Editing an antibody Fv against a papain-family protein domain

The starting design is an antibody Fv set against a peptidase C1A papain C-terminal domain-containing protein from Pentapetalae, of which the target sequence may be a single domain. Every structure and binding outcome here is computed, and nothing has been measured. Residues are numbered sequentially along each chain.

Target: MVPKNDEEALLKAAANQPVSVALEGTGRDFQLYSGGVFTGDCGNSLTHAATIVGYGTSEEGLNYWLIKNSWGETWGENGYMRIQRNVETQGGLCGIAMKASYPIA

Starting design: VH: EVKLVESGGGLVKPGGSLKLSCAASGFTLHLRLLSWVRQTADKRLEWVASIITENDLHYSGSVKGRFTISRDIARNILYLQMSSLRSEDTAMYYCARLRFFDEKTAYWGQGTLVTVSA VL: DVVVTQTPLSLPVSLGDQASISCRSSQSLVNGNGIDFLEWYLQKPGQSPKLLIYKVSNRASGVPDRFSGSGSGTDFTLKISRVEAEDLGVYYCFQTTYRPYTFGGGTKLEIK

A model of the two together, with the target as the first chain:
């Protein structure tokens, strides 16, 4: 279990293993994602499952989560999407920090 | 400077095994589209395998079940474990960081030759 | 598997000529976000392949602007506006929309 609405805790969890998350994937900006780091409009109606598989900072200086979404290998870039990390919104962009979990060994 | 250096190629009999290594410098392996690509004597290129994370490994149909891609993050080395080798696996094997997301180029090593012959 | 077919197999040119290489895919390379993941590589003799163009028309770092890519879906073209001696070698197109990723058979650019 990852503390809710805490992107710092989510980052610590993602540094050690993949993290299951839920996010809002129904918005127009999200559906029109064409690459790079997603920074578009997004709410927090958790409609889609994804897995955080890493994080980093882009060449342009944007912090991101690297996610593997449930839409298959031909969506995004090789089945992956980068979504902005450390936004002002408490639950993270698209609610990514609202419902995060990973198996405890 | 990004650099990839393959090693471990050689002559092996059909049915044998061989492990290739790729030492990377100038970048870390984490979250890259790391791949093996081979080139046969007729100059055809064939993608062999890719790894993004330890939970996301992909293989061409011709090698699936016989080859295993892996990496050692701490040592910055990419591997290809080859088993049940066949004559058609004879090729120059390149280690590559293929273009991914906002990357504006790709990097390939100089290759290591694998010859499978009775 | 997606088959990518290049034409011509051999392209003799004089230095300074324009060159055009065609790449045709057995199915559309447009992914779920409307992006074609089609790349072009050049392999000079004795060297590994070097990326020239990615996502159809974007020049890779350090690639001169005499190289341009175009096309969409199933038909793609690489153009060299003025061939120089350093451009000689074998050109490959490469698709990564679908796994397995597949290369074209190559086009050898050589002097007449």
């Amino acid at each position: 279990m990852v503390p809710k609405n805490d992107e710092e805790a989510l980052l610590k969890a993602a540094a050690n293993q993949p993290v299951s998350v839920a996010l809002e994937g129904t918005g127009r900006d999200f559906q029109l994602y064409s690459g790079g780091v997603f920074t578009g409009d997004c709410g927090n109606s958790l409609t889609h499952a994804a897995t955080i598989v890493g994080y980093g900072t882009s060449e342009e200086g944007l912090n991101y989560w690297l996610i593997k979404n449930s839409w298959g290998e031909t969506w995004g870039e090789n089945g992956y999407m980068r979504i902005q990390r450390n936004v002002e919104t408490q639950g993270g962009l698209c609610g990514i920090a609202m419902k995060a979990s990973y198996p405890i060994a | 400077e990004v650099k990839l250096v393959e090693s471990g190629g050689g002559l092996v009999k059909p049915g044998g095994s061989l492990k290739l290594s790729c030492a990377a410098s100038g970048f870390t392996l984490h979250l890259r589209l790391l791949s093996w690509v081979r080139q046969t004597a007729d100059k055809r290129l064939e993608w062999v395998a890719s790894i993004i994370t330890e939970n996301d490994l992909h293989y061409s149909g011709s090698v699936k079940g016989r080859f295993t891609i892996s990496r050692d993050i701490a040592r910055n080395i990419l591997y290809l474990q080859m088993s049940s080798l066949r004559s058609e696996d004879t090729a120059m094997y390149y280690c590559a960081r293929l273009r991914f997301f906002d990357e504006k180029t790709a990097y390939w090593g100089q290759g290591t030759l694998v010859t499978v012959s009775a | 598997d997606v088959v990518v077919t290049q034409t011509p197999l051999s392209l003799p040119v004089s230095l300074g000529d324009q060159a055009s290489i065609s790449c045709r895919s057995s199915q559309s390379l447009v992914n779920g976000n409307g992006i074609d993941f089609l790349e072009w590589y050049l392999q000079k003799p004795g060297q590994s392949p070097k990326l020239l163009i990615y996502k159809v028309s974007n020049r890779a770092s350090g690639v001169p602007d005499r190289f341009s890519g175009s096309g969409s879906g199933t038909d793609f073209t690489l153009k060299i506006s003025r061939v120089e001696a350093e451009d000689l070698g074998v050109y490959y197109c490469f698709q990564t929309t679908y796994r397995p990723y597949t290369f074209g058979g190559g086009t050898k650019l050589e002097i007449k």

The heavy-chain loops lie across target strands bearing V53, Y55, L66, K68 and Y80 to R82. The light-chain loops meet two neighboring target loops, one holding Y33 and S34 and the other running from E73 to N78. Both chains reach target E77, which forms salt bridges with heavy-chain R99 and light-chain K55. The starting design is the initial running best.

The first variant is heavy-chain D102G, in CDR-H3, where the aspartate sits near the like charge of target E60. Predicted binding falls far below that of the running best. No reliable pose emerges, so the contacts cannot explain the loss. Glycine removes a possible repulsion, but it may also loosen the loop.

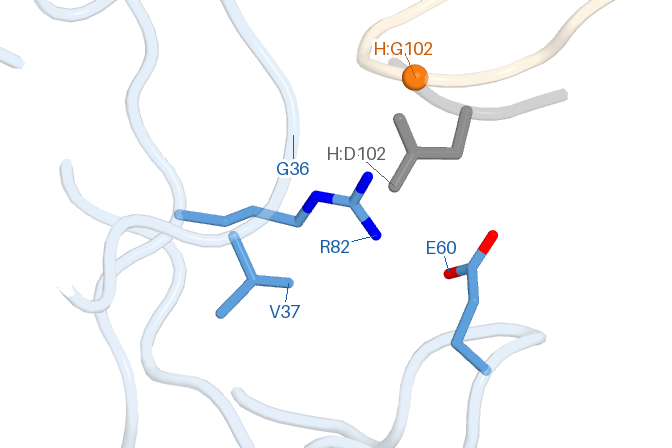
Heavy-chain D102G near target G36, V37, E60 and R82, with the old side chain in gray, the new one in orange and target residues in blue. Here and below, any dashes link polar atoms that lie close in one sampled model; only those that persist from model to model count as bonds in the text.

Next, heavy-chain F101W is paired with light-chain R99T. F101, in CDR-H3, rests against target L66, E77, Y80, M81 and R82 and makes a backbone hydrogen bond to E77. R99, in CDR-L3, forms a salt bridge with target E73 and a hydrogen bond to the N78 backbone. The pair is expected to weaken the complex greatly, and the model cannot place the binder with confidence. Tryptophan may crowd the site and threonine gives up a charge pair, but their effects cannot be separated.

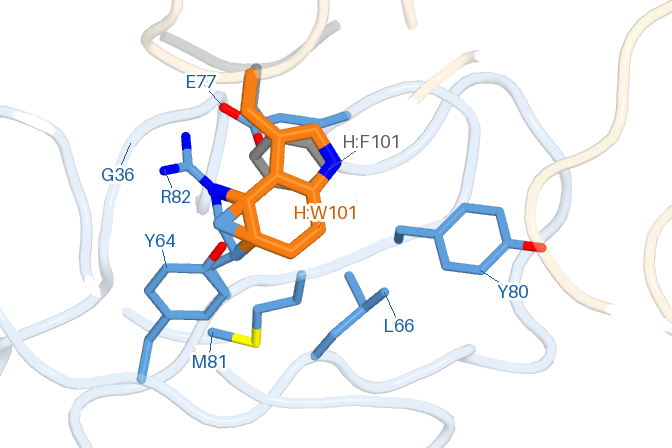
Heavy-chain F101W among target L66, E77, Y80, M81 and R82.

Heavy-chain D56W replaces a CDR-H2 aspartate that forms a salt bridge with target K68 and both touches and hydrogen-bonds to Y80. The prediction is strongly unfavorable, with no dependable pose. A bulky, neutral ring probably cannot stand in for a small acid beside the lysine.

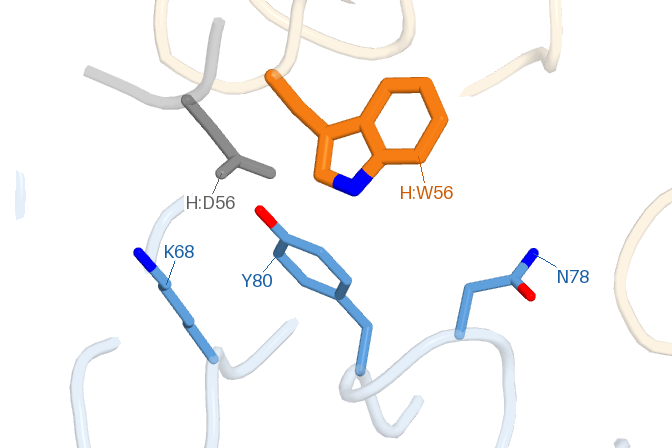
Heavy-chain D56W beside target K68, N78 and Y80.

Another variant combines heavy-chain I52L and D102Y. I52, in CDR-H2, leans on target Y80, and D102 lies near target E60. Computed against the running best, the outcome is sharply negative for binding, and the binder's placement is uncertain. Neither edit can be blamed alone, although removing the charge at heavy-chain 102 has again brought no gain.

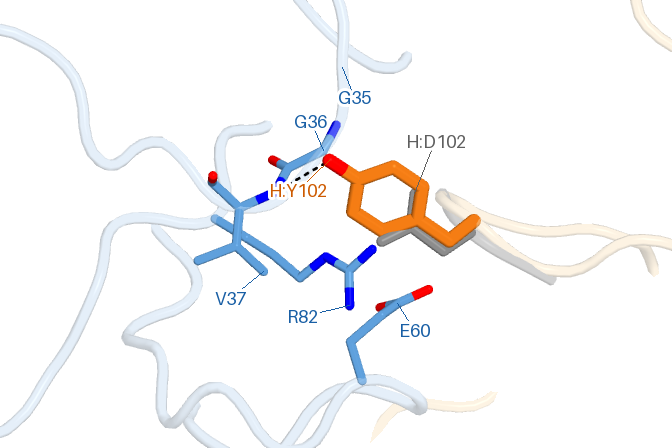
Heavy-chain D102Y near target G36, V37, E60 and R82.

Heavy-chain H58R alters a CDR-H2 histidine that has no consistent contact with the target. The prediction is an improvement on the running best. The arginine lies against target E73, forms a salt bridge with it and hydrogen-bonds to the N78 backbone, a bond that light-chain R99 gives up. Heavy-chain T53 also gains contact with target Y80. A long, positive side chain likely helps by reaching an acid that histidine left alone. H58R is carried forward.

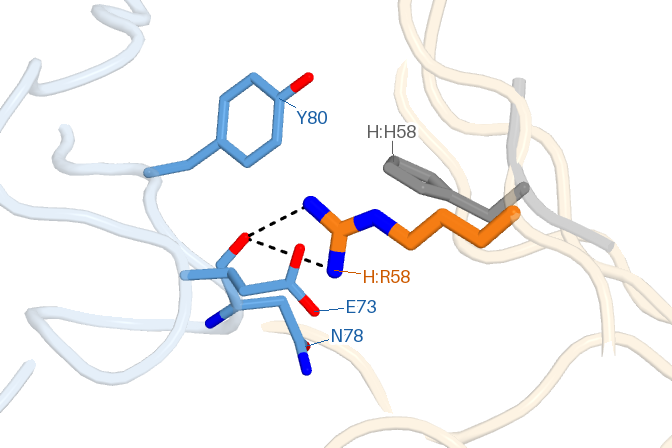
Heavy-chain H58R with target E73, N78 and Y80.

Heavy-chain I52M changes the isoleucine resting on target Y80. It is predicted to make a poorer binder than the running best. Methionine still touches Y80, but heavy-chain D56 loses its packing there and heavy-chain R58 loses its packing on target E73. The stiffer, β-branched isoleucine may hold these neighbors in position, so it stays.

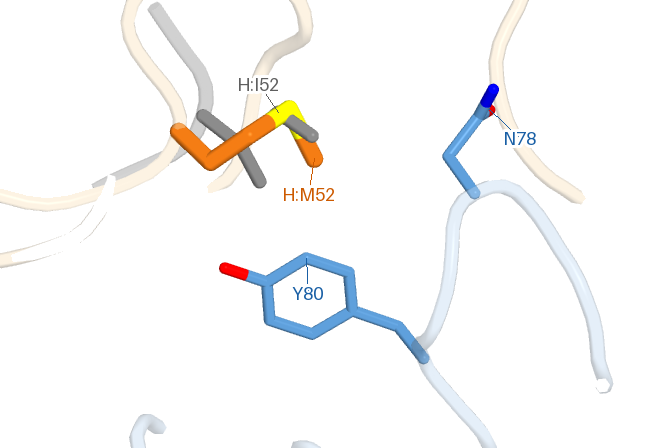
Heavy-chain I52M beside target N78 and Y80.

Light-chain I35P edits a CDR-L1 residue that lies against target S34. Modelled binding trails that of the running best. Proline makes no lasting contact, and light-chain N31 and N33 lose hydrogen bonds to the backbones of target T74 and Y33, respectively. Although N33 picks up target L32, proline's constrained backbone probably shifts the loop out of its fit.

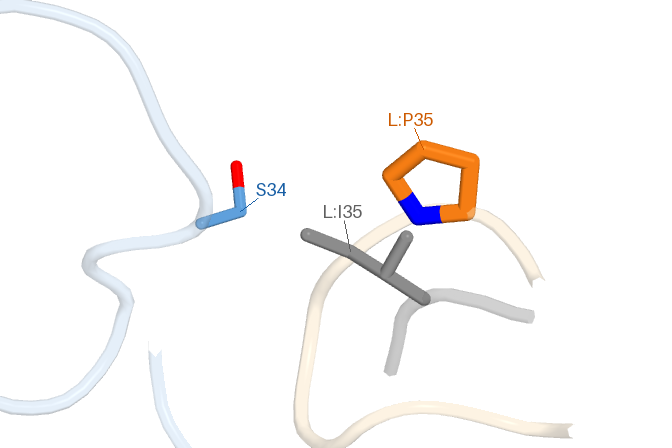
Light-chain I35P next to target S34.

Light-chain F37S and Y101A are tried together. F37, in CDR-L1, contacts target E77, while Y101, in CDR-L3, only grazes target E73 and N78. These edits are expected to weaken the complex severely, and no trustworthy pose results. Removing two aromatic rings may undermine the loops' support, but this variant cannot show which removal matters.

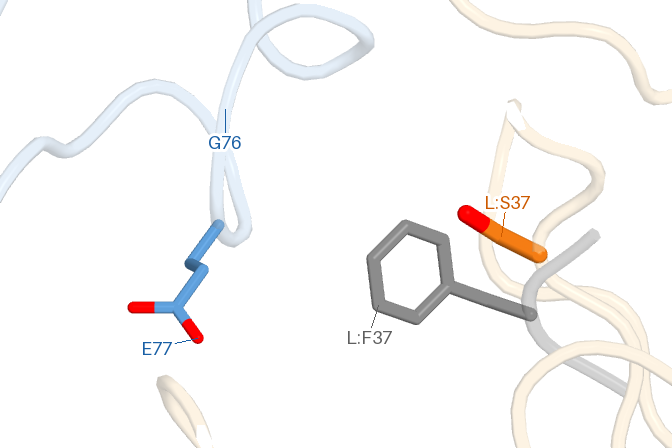
Light-chain F37S near target G76 and E77.

Light-chain G32M adds a side chain to a CDR-L1 glycine whose backbone hydrogen-bonds to that of target T74. The predicted effect on binding is favorable. Methionine keeps the bond and settles against target T74 and W75, while heavy-chain F100 loses contact with target N78. The flexible, nonpolar side chain seems to cover surface that glycine left bare. G32M joins H58R in the running best.

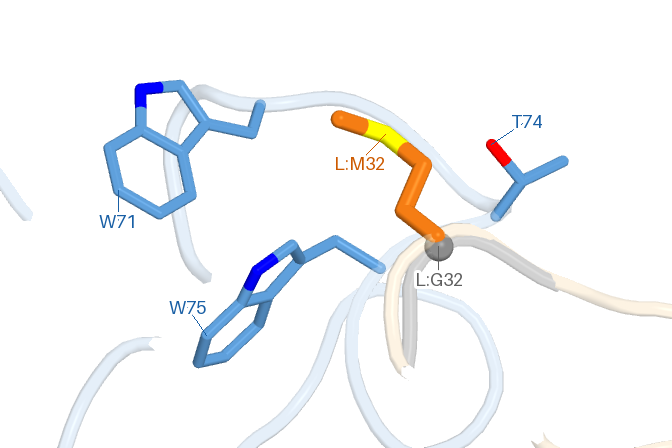
Light-chain G32M with target W71, T74 and W75.

Heavy-chain D56S returns to the aspartate that engages target K68 and Y80. The computed outcome is heavily negative for binding. Serine preserves the hydrogen bond to Y80 but loses the K68 salt bridge and the packing on Y80, which heavy-chain T53 also leaves. A new contact between light-chain M32 and target W71 does not compensate. Both a large and a small neutral replacement have now fared badly, which suggests that the negative charge matters.

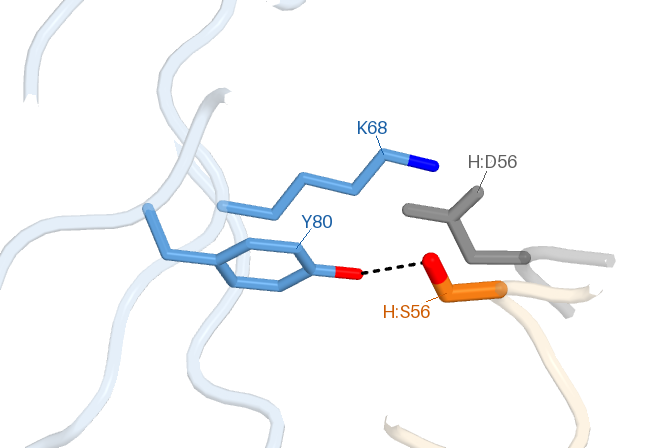
Heavy-chain D56S beside target K68 and Y80.

Light-chain T97V and Y98W change adjacent CDR-L3 residues. T97 just brushes target T74, and Y98 lies against it. The prediction shows essentially no change from the running best. Both new side chains contact T74, and light-chain K55 gains a hydrogen bond to the target S34 backbone. However, light-chain N31 lets go of T74, and light-chain N33 loses its bond to the target Y33 backbone. Gains and losses appear to cancel, and neither edit is kept.

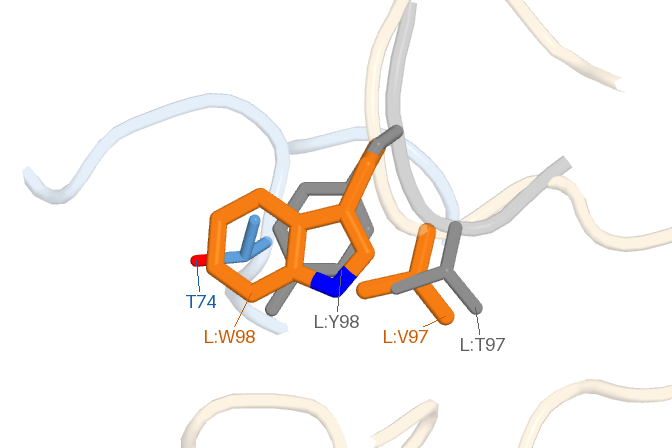
Light-chain T97V and Y98W at target T74.

Heavy-chain F101E comes with light-chain M32Y. The phenylalanine occupies the target patch around L66, Y80 and M81, and the methionine covers target T74 and W75. The pair is predicted to leave the binder poorer than the running best. Glutamate gains a salt bridge with target R82, but it loses Y80 and M81 and sits near the like charge of E77, whose salt bridge with heavy-chain R99 disappears. Tyrosine keeps W75 and the backbone bond but no longer packs against T74. Either edit could contribute, and the new charge pair does not appear to repay the losses.

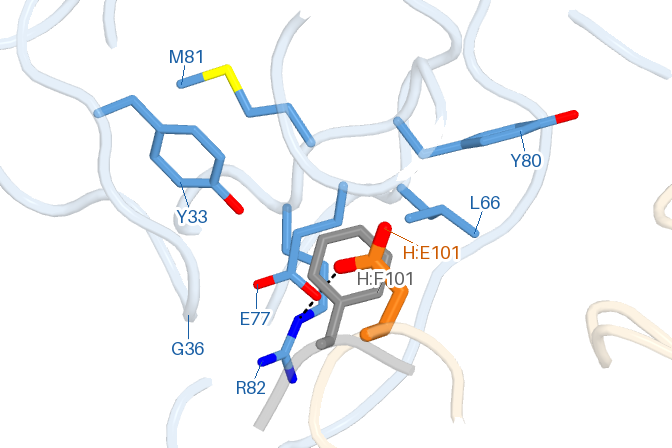
Heavy-chain F101E among target L66, E77, Y80, M81 and R82.

Heavy-chain D56S is then combined with heavy-chain F101L, altering the partner of target K68 and the ring that spans target L66 to R82. Predicted binding lags far behind that of the running best. Serine again retains only its hydrogen bond to Y80. Leucine reaches L66, E77 and R82 but misses Y80 and M81, and heavy-chain R99 loses its E77 salt bridge. D56S alone produced a large predicted drop, so the cost of leucine is unknown.

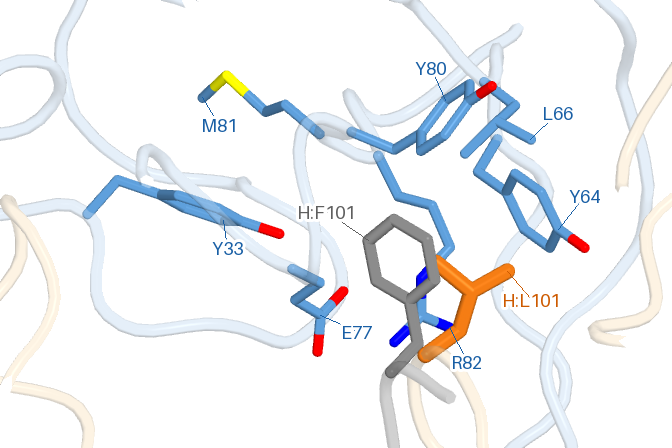
Heavy-chain F101L among target L66, E77, Y80, M81 and R82.

Heavy-chain F101H edits the same phenylalanine, with its broad contact across target L66, E77, Y80, M81 and R82, on its own. It is expected to weaken the complex. Histidine touches all the same residues and hydrogen-bonds to E77, yet heavy-chain T53 loses target V53 and Y80, and heavy-chain F100 loses E77. A smaller, more polar ring probably suits this partly hydrophobic patch less well, even when it reaches the same neighbors.

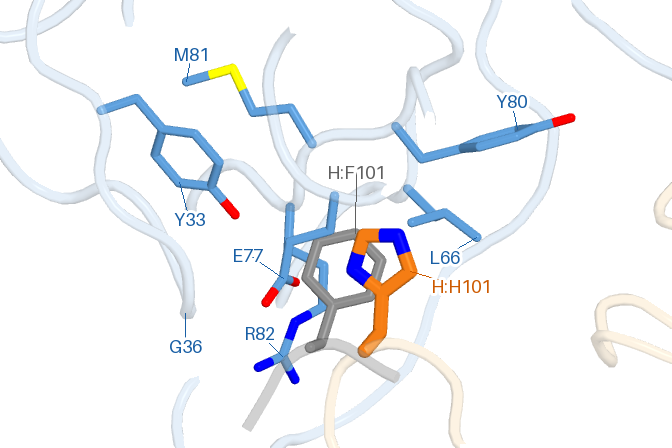
Heavy-chain F101H among target L66, E77, Y80, M81 and R82.

Heavy-chain F100W is paired with light-chain F37S. F100, in CDR-H3, rests on target E77 and Y80, and F37 also touches E77. The modelled effect on binding is favorable. Tryptophan keeps both contacts and adds hydrogen bonds to target N78 and the E77 backbone, while serine has no regular target partner. Light-chain K55 gains a bond to the target S34 backbone, though the losses include the salt bridge from heavy-chain R99 to E77.

Tryptophan offers a hydrogen-bond donor that phenylalanine lacks, and serine may make room for it, but neither edit is tested alone. F37S is tolerated here, so the earlier large predicted loss may have come from light-chain Y101A or from the different background. Both edits are carried forward.

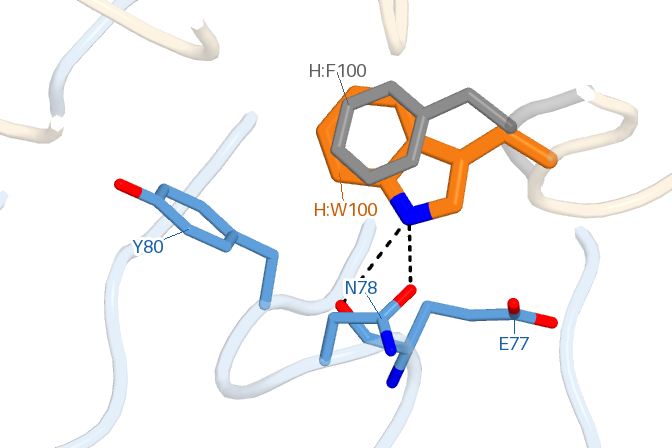
Heavy-chain F100W with target E77, N78 and Y80.

Light-chain T97R replaces a threonine that now only skims target E73 and T74. Computed against the running best, the outcome is negative for binding. Arginine contacts T74 and hydrogen-bonds to its backbone, and light-chain N31 regains a bond there. However, light-chain M32 loses its backbone bond to T74, and heavy-chain R58 loses its salt bridge with E73. The added bulk and charge may disturb partners already serving this loop.

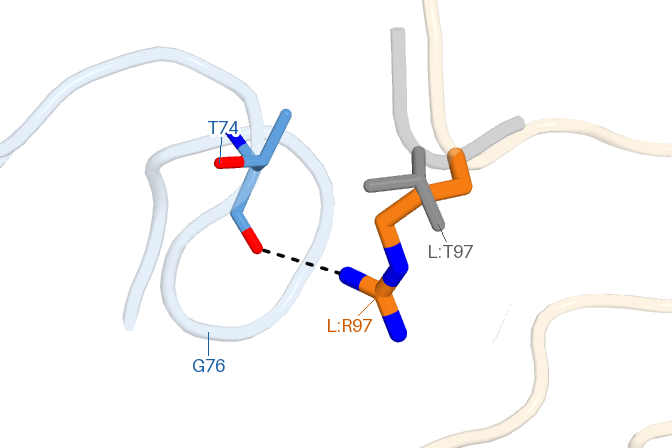
Light-chain T97R near target T74 and G76.

Heavy-chain R58Y is combined with light-chain N33Y. R58 engages target E73 and N78, while N33, in CDR-L1, touches target Y33 and W75 and hydrogen-bonds to the backbones of Q31 and G76. The prediction is a large regression from the running best. Heavy-chain Y58 turns to target Y80, abandoning E73 and N78. Light-chain Y33 spreads over target F30, Q31, Y33, W75 and G76 and bonds to W75, but loses both backbone bonds. Heavy-chain W100 also loses its packing on E77 and its bond to N78. Wider aromatic contact seems a poor exchange for these polar links, though each edit's share is unresolved.

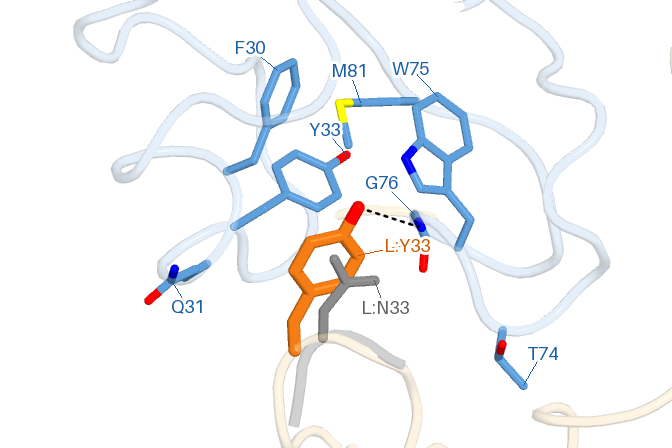
Light-chain N33Y among target F30, Q31, Y33, W75 and G76.

The best design overall carries heavy-chain H58R and F100W with light-chain G32M and F37S. It is predicted to bind far better than the starting design, with moderate confidence in the modelled interface.

Final design: VH: EVKLVESGGGLVKPGGSLKLSCAASGFTLHLRLLSWVRQTADKRLEWVASIITENDLRYSGSVKGRFTISRDIARNILYLQMSSLRSEDTAMYYCARLRWFDEKTAYWGQGTLVTVSA VL: DVVVTQTPLSLPVSLGDQASISCRSSQSLVNMNGIDSLEWYLQKPGQSPKLLIYKVSNRASGVPDRFSGSGSGTDFTLKISRVEAEDLGVYYCFQTTYRPYTFGGGTKLEIK

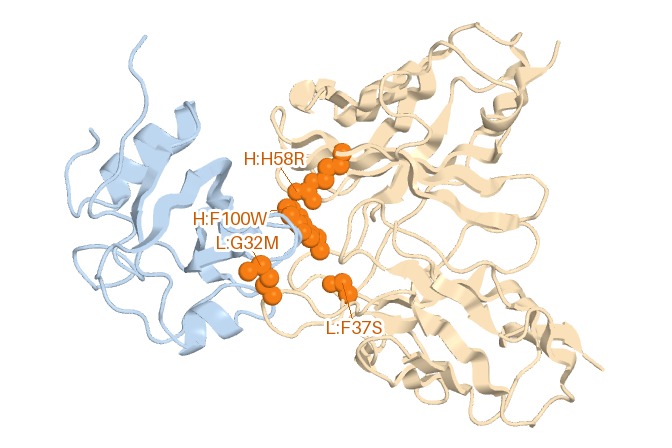
The whole final complex, with the target in pale blue, the binder in pale orange and side chains that differ from the start as orange spheres.

For this target, the predictions favor a nonpolar aromatic center with matched charges around it. In the heavy chain, that means phenylalanine at 101 over target L66, Y80 and M81, isoleucine at 52 against Y80, aspartate at 56 for K68, and arginine at 58 for E73. They also favor aspartate at heavy-chain 102, which pairs with target R82 in the final model despite lying near E60. Tryptophan at heavy-chain 100, bonding to target E77 and N78, is favored in combination with serine at light-chain 37.

In the light chain, the predictions favor methionine at 32 over target T74 and W75, and isoleucine at 35 against S34. The best design also retains light-chain N33 for hydrogen bonds to the target backbone, with K55 and R99 facing target E77 and E73. The predictions argue against neutralizing heavy-chain 56 or 102, placing a polar residue at heavy-chain 101, introducing proline at light-chain 35, or adding bulk that displaces existing salt bridges and backbone hydrogen bonds, as arginine appears to do at light-chain 97.